Side-chain changes in a minibinder against a hemerythrin domain-containing protein

The target, a hemerythrin domain-containing protein from Actinomycetes, had the sequence: MASDAVTLIMNDHRLMESMFEQVQAGEGDRRALVEEIAARLTAHARAEEKKVYPALARAEPSEKDEVHHGVDEHHEAEELLEKVMQNLDSPKFDQMFSEFAQAVKHHVEEEESEILPALRDAVDRSTLEQLGDEFMRARLAELRSAGYDSDDEHAAAYDKGRSDLTEATRDELYEMAKEADISGRSTMNKDELAESLRRER

The starting design was an 87-residue minibinder: MSREEEFRAFFEELRRRSASFFPDEARYDRLFAVIYPILLARYRRKLAAGEPGFTEDDLDDFEDEVELQSLIGDDPEEAAAYQRRLF

Here is the predicted structure of the unmutated complex.
Amino acid sequence: MASDAVTLIMNDHRLMESMFEQVQAGEGDRRALVEEIAARLTAHARAEEKKVYPALARAEPSEKDEVHHGVDEHHEAEELLEKVMQNLDSPKFDQMFSEFAQAVKHHVEEEESEILPALRDAVDRSTLEQLGDEFMRARLAELRSAGYDSDDEHAAAYDKGRSDLTEATRDELYEMAKEADISGRSTMNKDELAESLRRER
Amino acid sequence: MSREEEFRAFFEELRRRSASFFPDEARYDRLFAVIYPILLARYRRKLAAGEPGFTEDDLDDFEDEVELQSLIGDDPEEAAAYQRRLF
């Protein structure tokens, strides 16, 4: 079964939330993590604005205001993150990062409760899967232009948030394999191998 | 074709692809008047850096952004800010 735009967007939200937790816990290299978060947030936001939001606004014009609000929230989060990046060594860093993380959390909650269900209702399954492919392609292009190979950086950051693959959900394991540019190398059963084997559904 | 002619051809193709997004021709004209100098400045920066001009991928990306503005934006200043964010 191919992933769709809703699933892929939600999985990317979980990845970013995991990275926020690493920063807030003081784990790893603060500058490197915040810079990767900026690249991933930008890639996520641009892919939504280029592929997903227009599709929703076309399919359901009554969602125009919700889409506009989502774009505004992307801008707000990006502005807050710029301030964070200018203050990596400041005693105010924790407060500023928390403000940024809260803005993203608010946006994610609204998107997952309103925009994503509206998209699922407005287009058929085939279109939702096509939008998933378009979202992922646009996102990966942005990440590569920012100097991130999503297969490598995604796996490294994700492993810190998930030290044991048995804790990952089916969707999380699938996204890890897809982000790693795995050709769908078949593993054994549905746990770990099902993530690598989701190519047949 | 001169460099100026290349940019104008690119911009005219973007306009042509985007016309169907706008039922209001005045709004279409205002938006394209706003983004013309922004895209021209970016084009000149690319050439000064020794890069090729705009590609078909750039055309697709700009068309997608114009379509988003047609669907949700009503203010040329908002469109200009949005375009500058991408640059």

The site was a helical surface combining basic residues (R46, K50, K51, R58, K64) with a largely nonpolar patch (P54, A57, V67, V71), alongside E49, H68 and H75. From helix 3 of the binder, D61, D64 and E67 formed salt bridges with target K50, K51 and R58, while L68, L71 and I72 covered the patch. The binder's loop residue D74 paired with target K64, and its helix 4 contributed Y82, R85 and L86.

All structures and binding changes described here were computed, not observed in an experiment. Each step made substitutions in the best binder so far, called the current lead.

For the first step, E65Q, the predicted change in binding was a decrease. Binder E65, in helix 3, had no steady contact with the target, and the variant could not be placed reliably, so contacts offered no explanation. The starting design was kept.

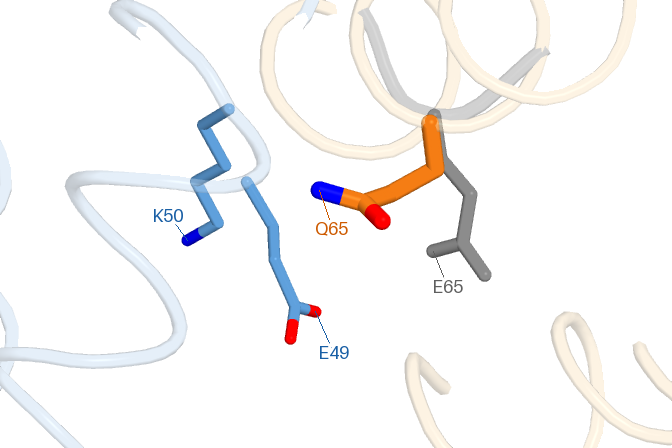
E65Q is shown near target E49 and K50, with the old side chain gray, the new one orange and target residues blue. These views use one predicted model apiece and draw its polar contacts as dashes; the text counts only contacts that most of the models share.

In the presence of D61Y, L71G and I72Y, predicted binding was greatly diminished. In helix 3, D61 had paired with target K50, L71 had rested on target P54, A57 and R58, and I72 had met target K64, V67, H68 and V71. No dependable pose emerged. Losing a charge, removing a nonpolar side chain and enlarging its neighbor could each have done harm.

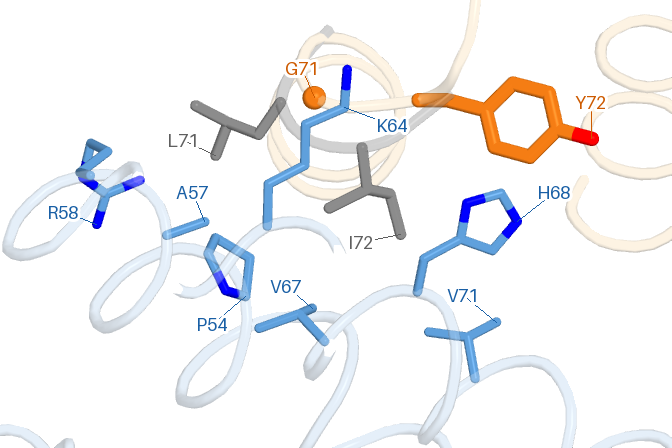
I72Y and L71G are overlaid on the earlier pose, with target P54, A57, R58, K64, V67, H68 and V71.

Assessed with G73Y, the binder was predicted to outperform the current lead. The glycine, in the loop after helix 3, had made no steady contact, whereas tyrosine lay against target H68. Binder I72 lost touch with target K64, and binder Y82 with target H75, but the new contact between rings apparently outweighed both. G73Y was carried forward.

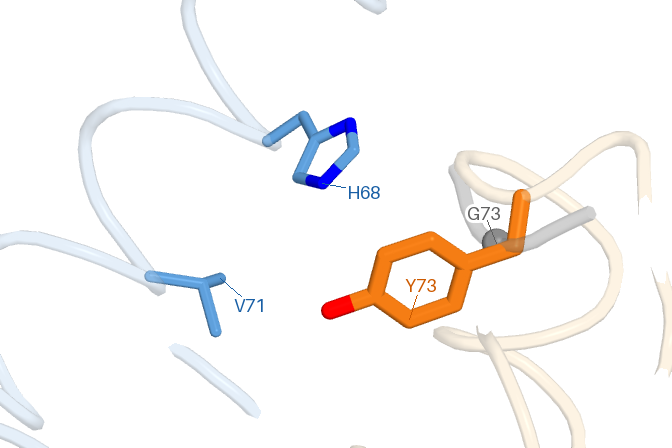
G73Y is shown with target H68 and V71.

L68N brought a large decrease in predicted binding. This helix 3 leucine had packed against target E49, Y53 and P54. Asparagine still touched P54 and hydrogen-bonded to the backbone of target K50, but the pose shifted, and binder D61 and D64 lost their salt bridges to target K50 and K51. The leucine probably seated the helix so that its acids could reach their partners.

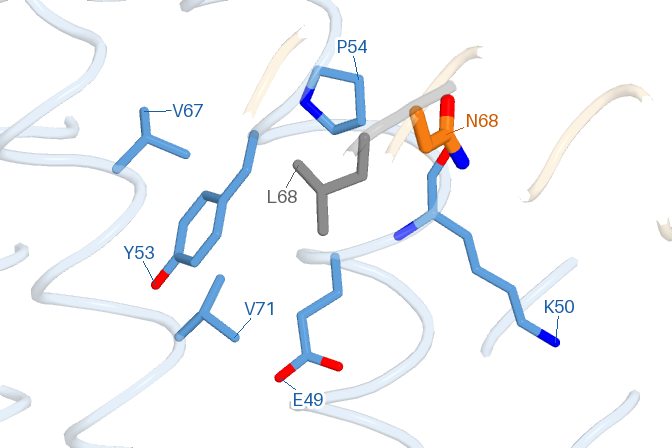
L68N is shown with target E49, K50, Y53, P54, V67 and V71.

With S20P, E65Q and L86V together, modelled binding appeared enhanced. Position 20, in helix 1, stayed out of the interface. Q65 now lay against target K50, while the smaller V86 only grazed target R46 and E49, where leucine had packed on R46. Binder D61 gained salt bridges to target K51 and R137, and binder R85 a hydrogen bond to target H75, although binder D64 and L71 slipped off target K50 and P54. No single substitution could be credited, and E65Q alone had scored as a loss in an earlier background. All three entered the current lead.

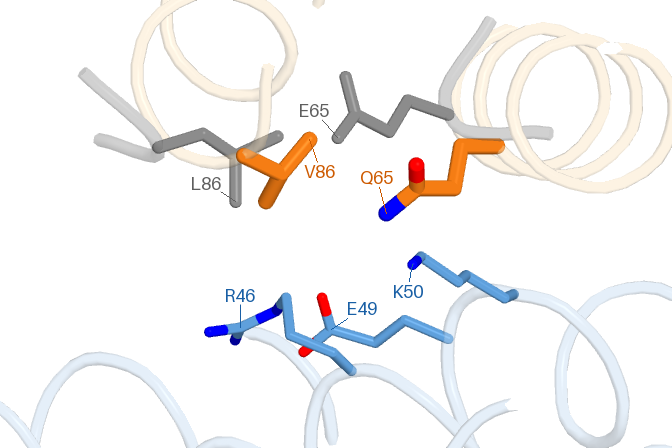
L86V and E65Q are shown with target R46, E49 and K50.

The binder carrying Q65A, R85M and V86I was predicted to underperform the current lead by a wide margin. Alanine gave up the contact with target K50. In helix 4, methionine still touched target H75 but lost arginine's hydrogen bond, while isoleucine packed against target R46. Binder D61 also parted from target R137. Binder D64 and L71 regained target K50 and P54, yet the added packing seemingly failed to offset the losses.

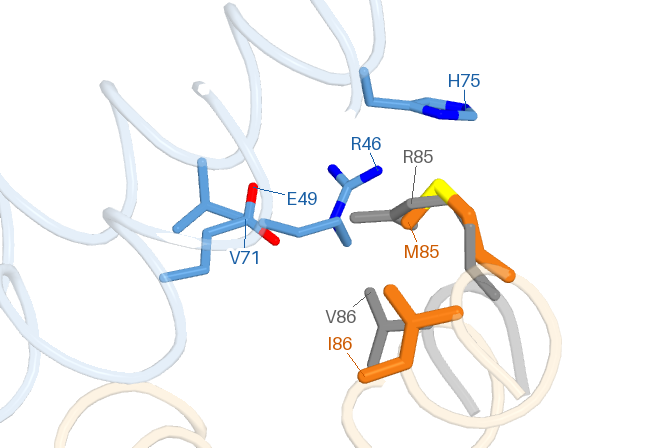
R85M and V86I are shown with target R46, E49, V71 and H75.

The computed effect of D61I, Q65N and Y82F was a sharp fall in binding. Binder D61 had paired with target K51 and R137, Q65 had touched target K50, and Y82 had hydrogen-bonded to target E49 while packing on E49 and V71. The variant had no reliable pose. Isoleucine cannot form salt bridges, asparagine is shorter than glutamine, and phenylalanine lacks the hydroxyl, so several causes were plausible.

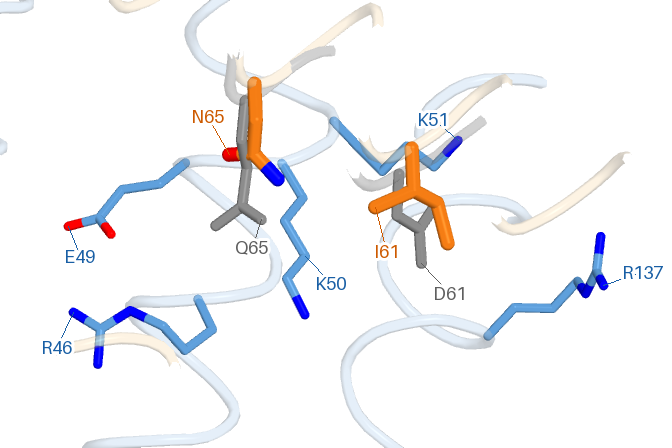
D61I and Q65N are shown with target R46, E49, K50, K51 and R137.

In the presence of Y82H alone, predicted binding was much weaker. Histidine kept the hydrogen bond to target E49 but lost tyrosine's packing against E49 and V71. Binder R85 gained salt bridges with target E49 and E78, while binder D61 lost target R137. The result suggested that this helix 4 position needed the larger ring as well as a hydrogen-bond donor.

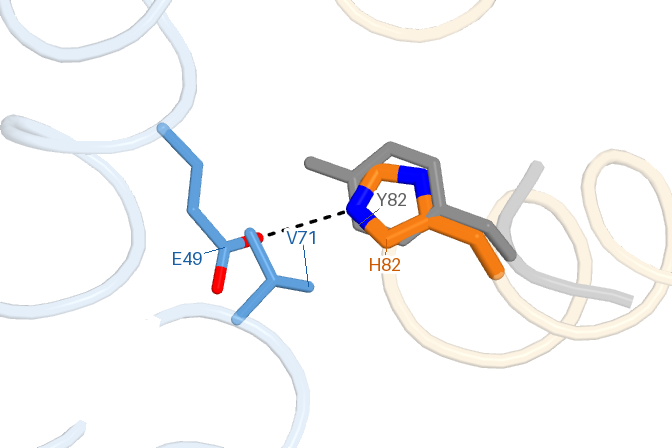
Y82H is shown with target E49 and V71.

Assessed with D60G, L71F and V86A, the binder fell far below the current lead in predicted binding. Positions 60 and 86 lost their light contacts with the target. Phenylalanine at 71 kept target A57 but exchanged R58 for K64 and V67. Binder D64 switched from target K51 to R58, and binder D61 and L68 lost target R137 and Y53. The bulkier ring may have displaced helix 3, or glycine may have destabilized it.

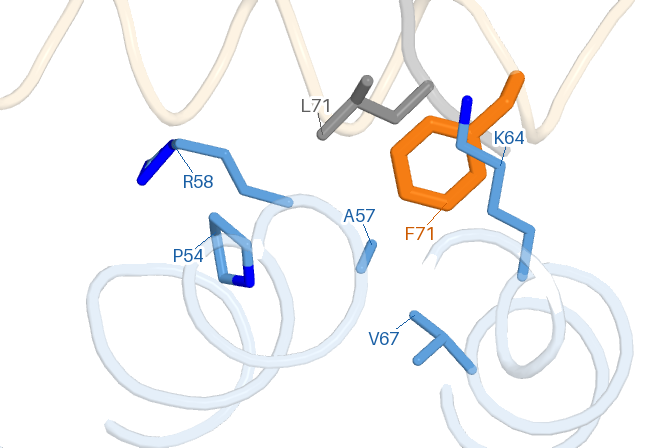
L71F is shown with target P54, A57, R58, K64 and V67.

For D64Y, E67L and Y73K, the prediction was a decrease in binding. The binder adopted a different pose. Y64 traded the salt bridge with target K51 for a hydrogen bond to target E49 and packing on E49, K50 and P54. L67 left target R58 for P54, A57 and K64, and K73 did not maintain the contact with target H68. The new packing apparently could not replace the charge pairs and the loop tyrosine.

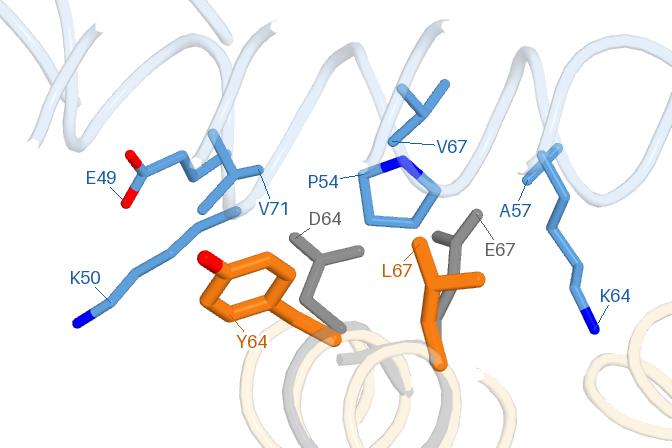
D64Y and E67L are shown with target E49, K50, P54, A57, K64, V67 and V71, the old binder overlaid on the new pose.

With E51R, P52L and F62L, computed binding appeared enhanced. None of these positions, two in a loop and one in helix 3, had a steady target contact before or after. Binder D64 and L71 recovered their packing on target K50 and P54, while binder D61 left target K51 and R137 and ended up in a salt bridge with K50. The benefit was presumably indirect, perhaps through the binder's own fold. This variant became the current lead.

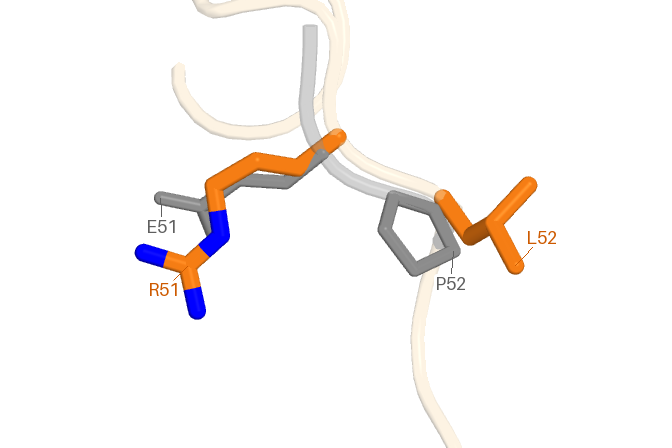
E51R and P52L are shown with the old binder overlaid on the new pose and no target residue close enough to draw.

The binder with D60E was predicted to underperform the current lead severely. Neither acid made a steady target contact from this helix 3 position. The substitution preserved the charge and added only one methylene group, and the contacts did not explain its cost.

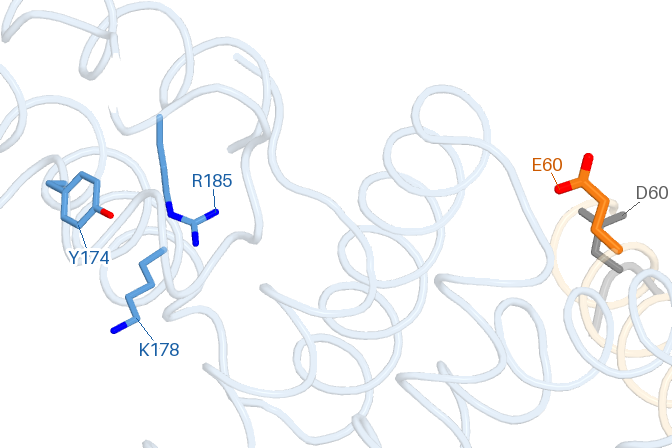
D60E is shown with target Y174, K178 and R185.

V34A left predicted binding about the same. Neither valine nor alanine at this helix 2 position had a steady contact with the target, consistent with its tolerating a smaller side chain. The current lead was retained.

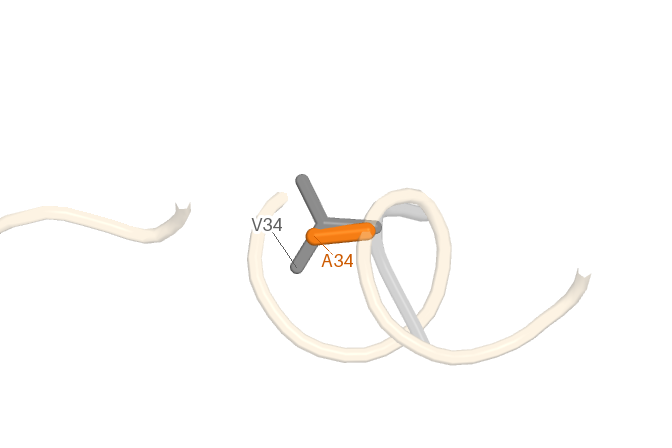
V34A is shown with no target residue close enough to draw.

In the presence of D60M, Y73H and V86E, modelled binding was greatly diminished. Position 60 remained out of contact and H73 still touched target H68, but E86 lost valine's packing on target R46. The pose shifted, bringing binder R42 to target E49 but also close to the like-charged R46. Binder D64, I72 and E78 lost their respective contacts with target K51, V71 and H68. The disruption could not be traced to one substitution.

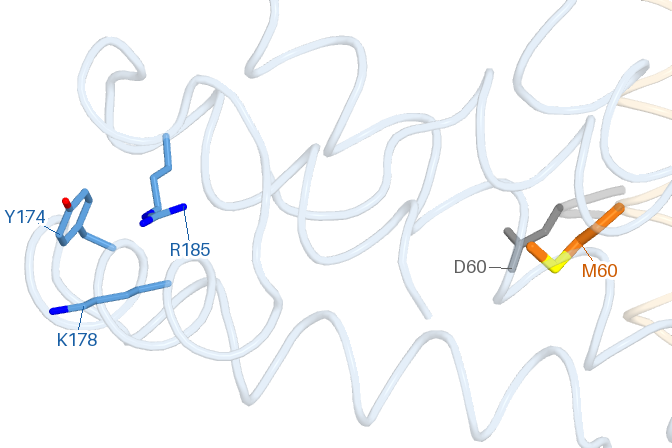
D60M is shown with target Y174, K178 and R185.

Assessed with L47A, D60E and D61S, the binder was expected to bind less well than the current lead. Position 47, in helix 2, stayed clear of the target, and E60 just brushed target K51. Serine at 61 removed a like-charge approach to target E142 but reduced the salt bridge with target K50 to a hydrogen bond. Since D60E had been costly alone, the serine could not be assigned the blame.

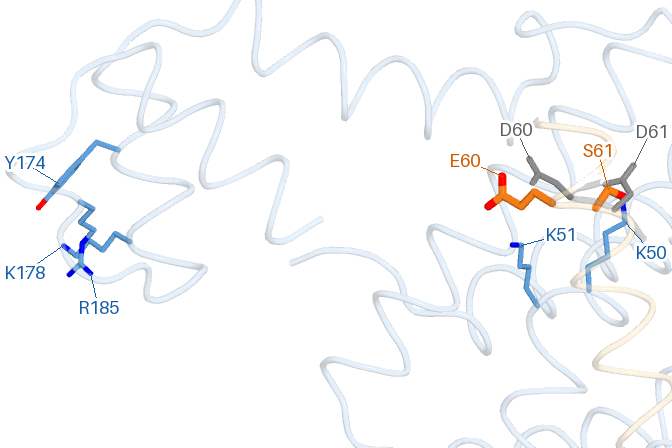
D61S and D60E are shown with target K50, K51, Y174, K178 and R185.

For R27T, D60E and D61S, the predicted decrease in binding was large. Position 27, in helix 2, and position 60 made no steady contacts, and S61 again hydrogen-bonded to target K50, also packing against it. Binder Q65 and L68 gained contacts with target K50 and Y53, while binder E78 lost its hydrogen bond to target H68. That loss may have contributed, but D60E again confounded the comparison.

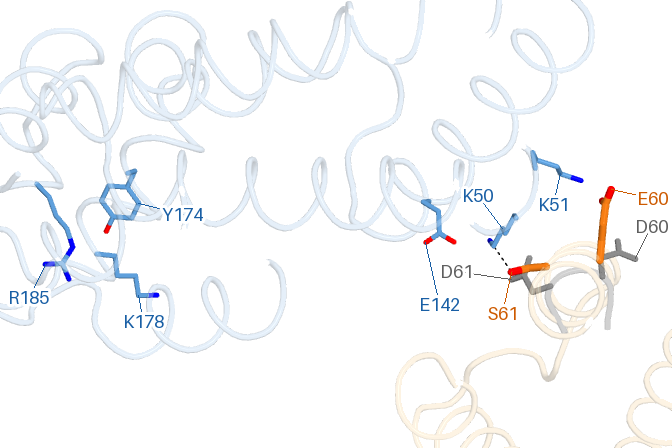
D61S and D60E are shown with target K50, K51, E142, Y174, K178 and R185.

With I72Q, Y73W and E78L, predicted binding was far weaker. Binder I72 had covered target V67, H68 and V71, Y73 had leaned on H68, and E78 in helix 4 had hydrogen-bonded to it. The variant could not be positioned with confidence. Every substitution altered a partner of target H68, suggesting that this cluster mattered as a group.

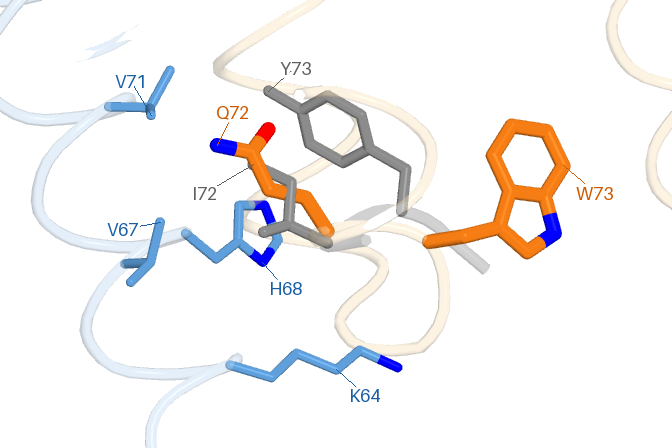
I72Q and Y73W are overlaid on the earlier pose, with target K64, V67, H68 and V71.

The best design overall carried S20P, E51R, P52L, F62L, E65Q, G73Y and L86V. Its interface was modelled with confidence, and it was predicted to bind far better than the starting design. Its sequence was: MSREEEFRAFFEELRRRSAPFFPDEARYDRLFAVIYPILLARYRRKLAAGRLGFTEDDLDDLEDQVELQSLIYDDPEEAAAYQRRVF

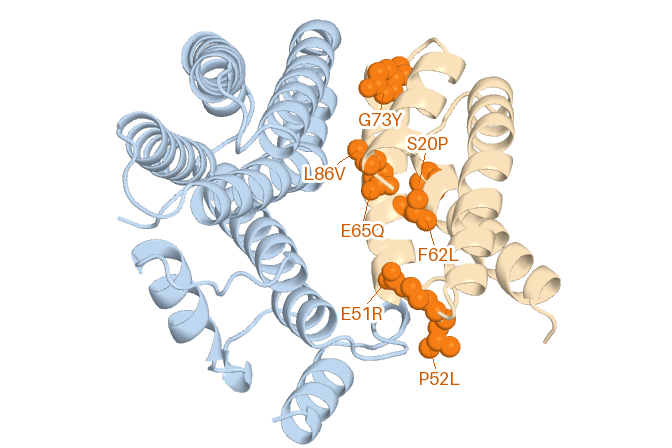
The final complex is shown with the target pale blue, the binder pale orange and side chains that differ from the start as orange spheres.

Against this target, the predictions favored an aliphatic center bordered by acids. Binder L68, L71 and I72 covered the patch around target P54, A57, V67 and V71, while binder D61, D64, E67 and D74 paired with target K50, K51, R58 and K64. Single substitutions gave the clearest support to leucine at 68, tyrosine at 73 against target H68, and tyrosine at 82 against target E49 and V71. The favored design also had hydrogen-bonding side chains at 78 and 85 for target H68 and H75, and a nonpolar residue at 86 against target R46.

The predictions argued against a small polar residue at 68, a smaller ring at 82 and replacing D60, despite its lack of steady contact. Removing the interface acids or changing the size or polarity of L71 and I72 was also disfavored, although those substitutions were tested only in combinations. Added hydrogen bonds or packing were generally poor compensation when the established contacts were disturbed.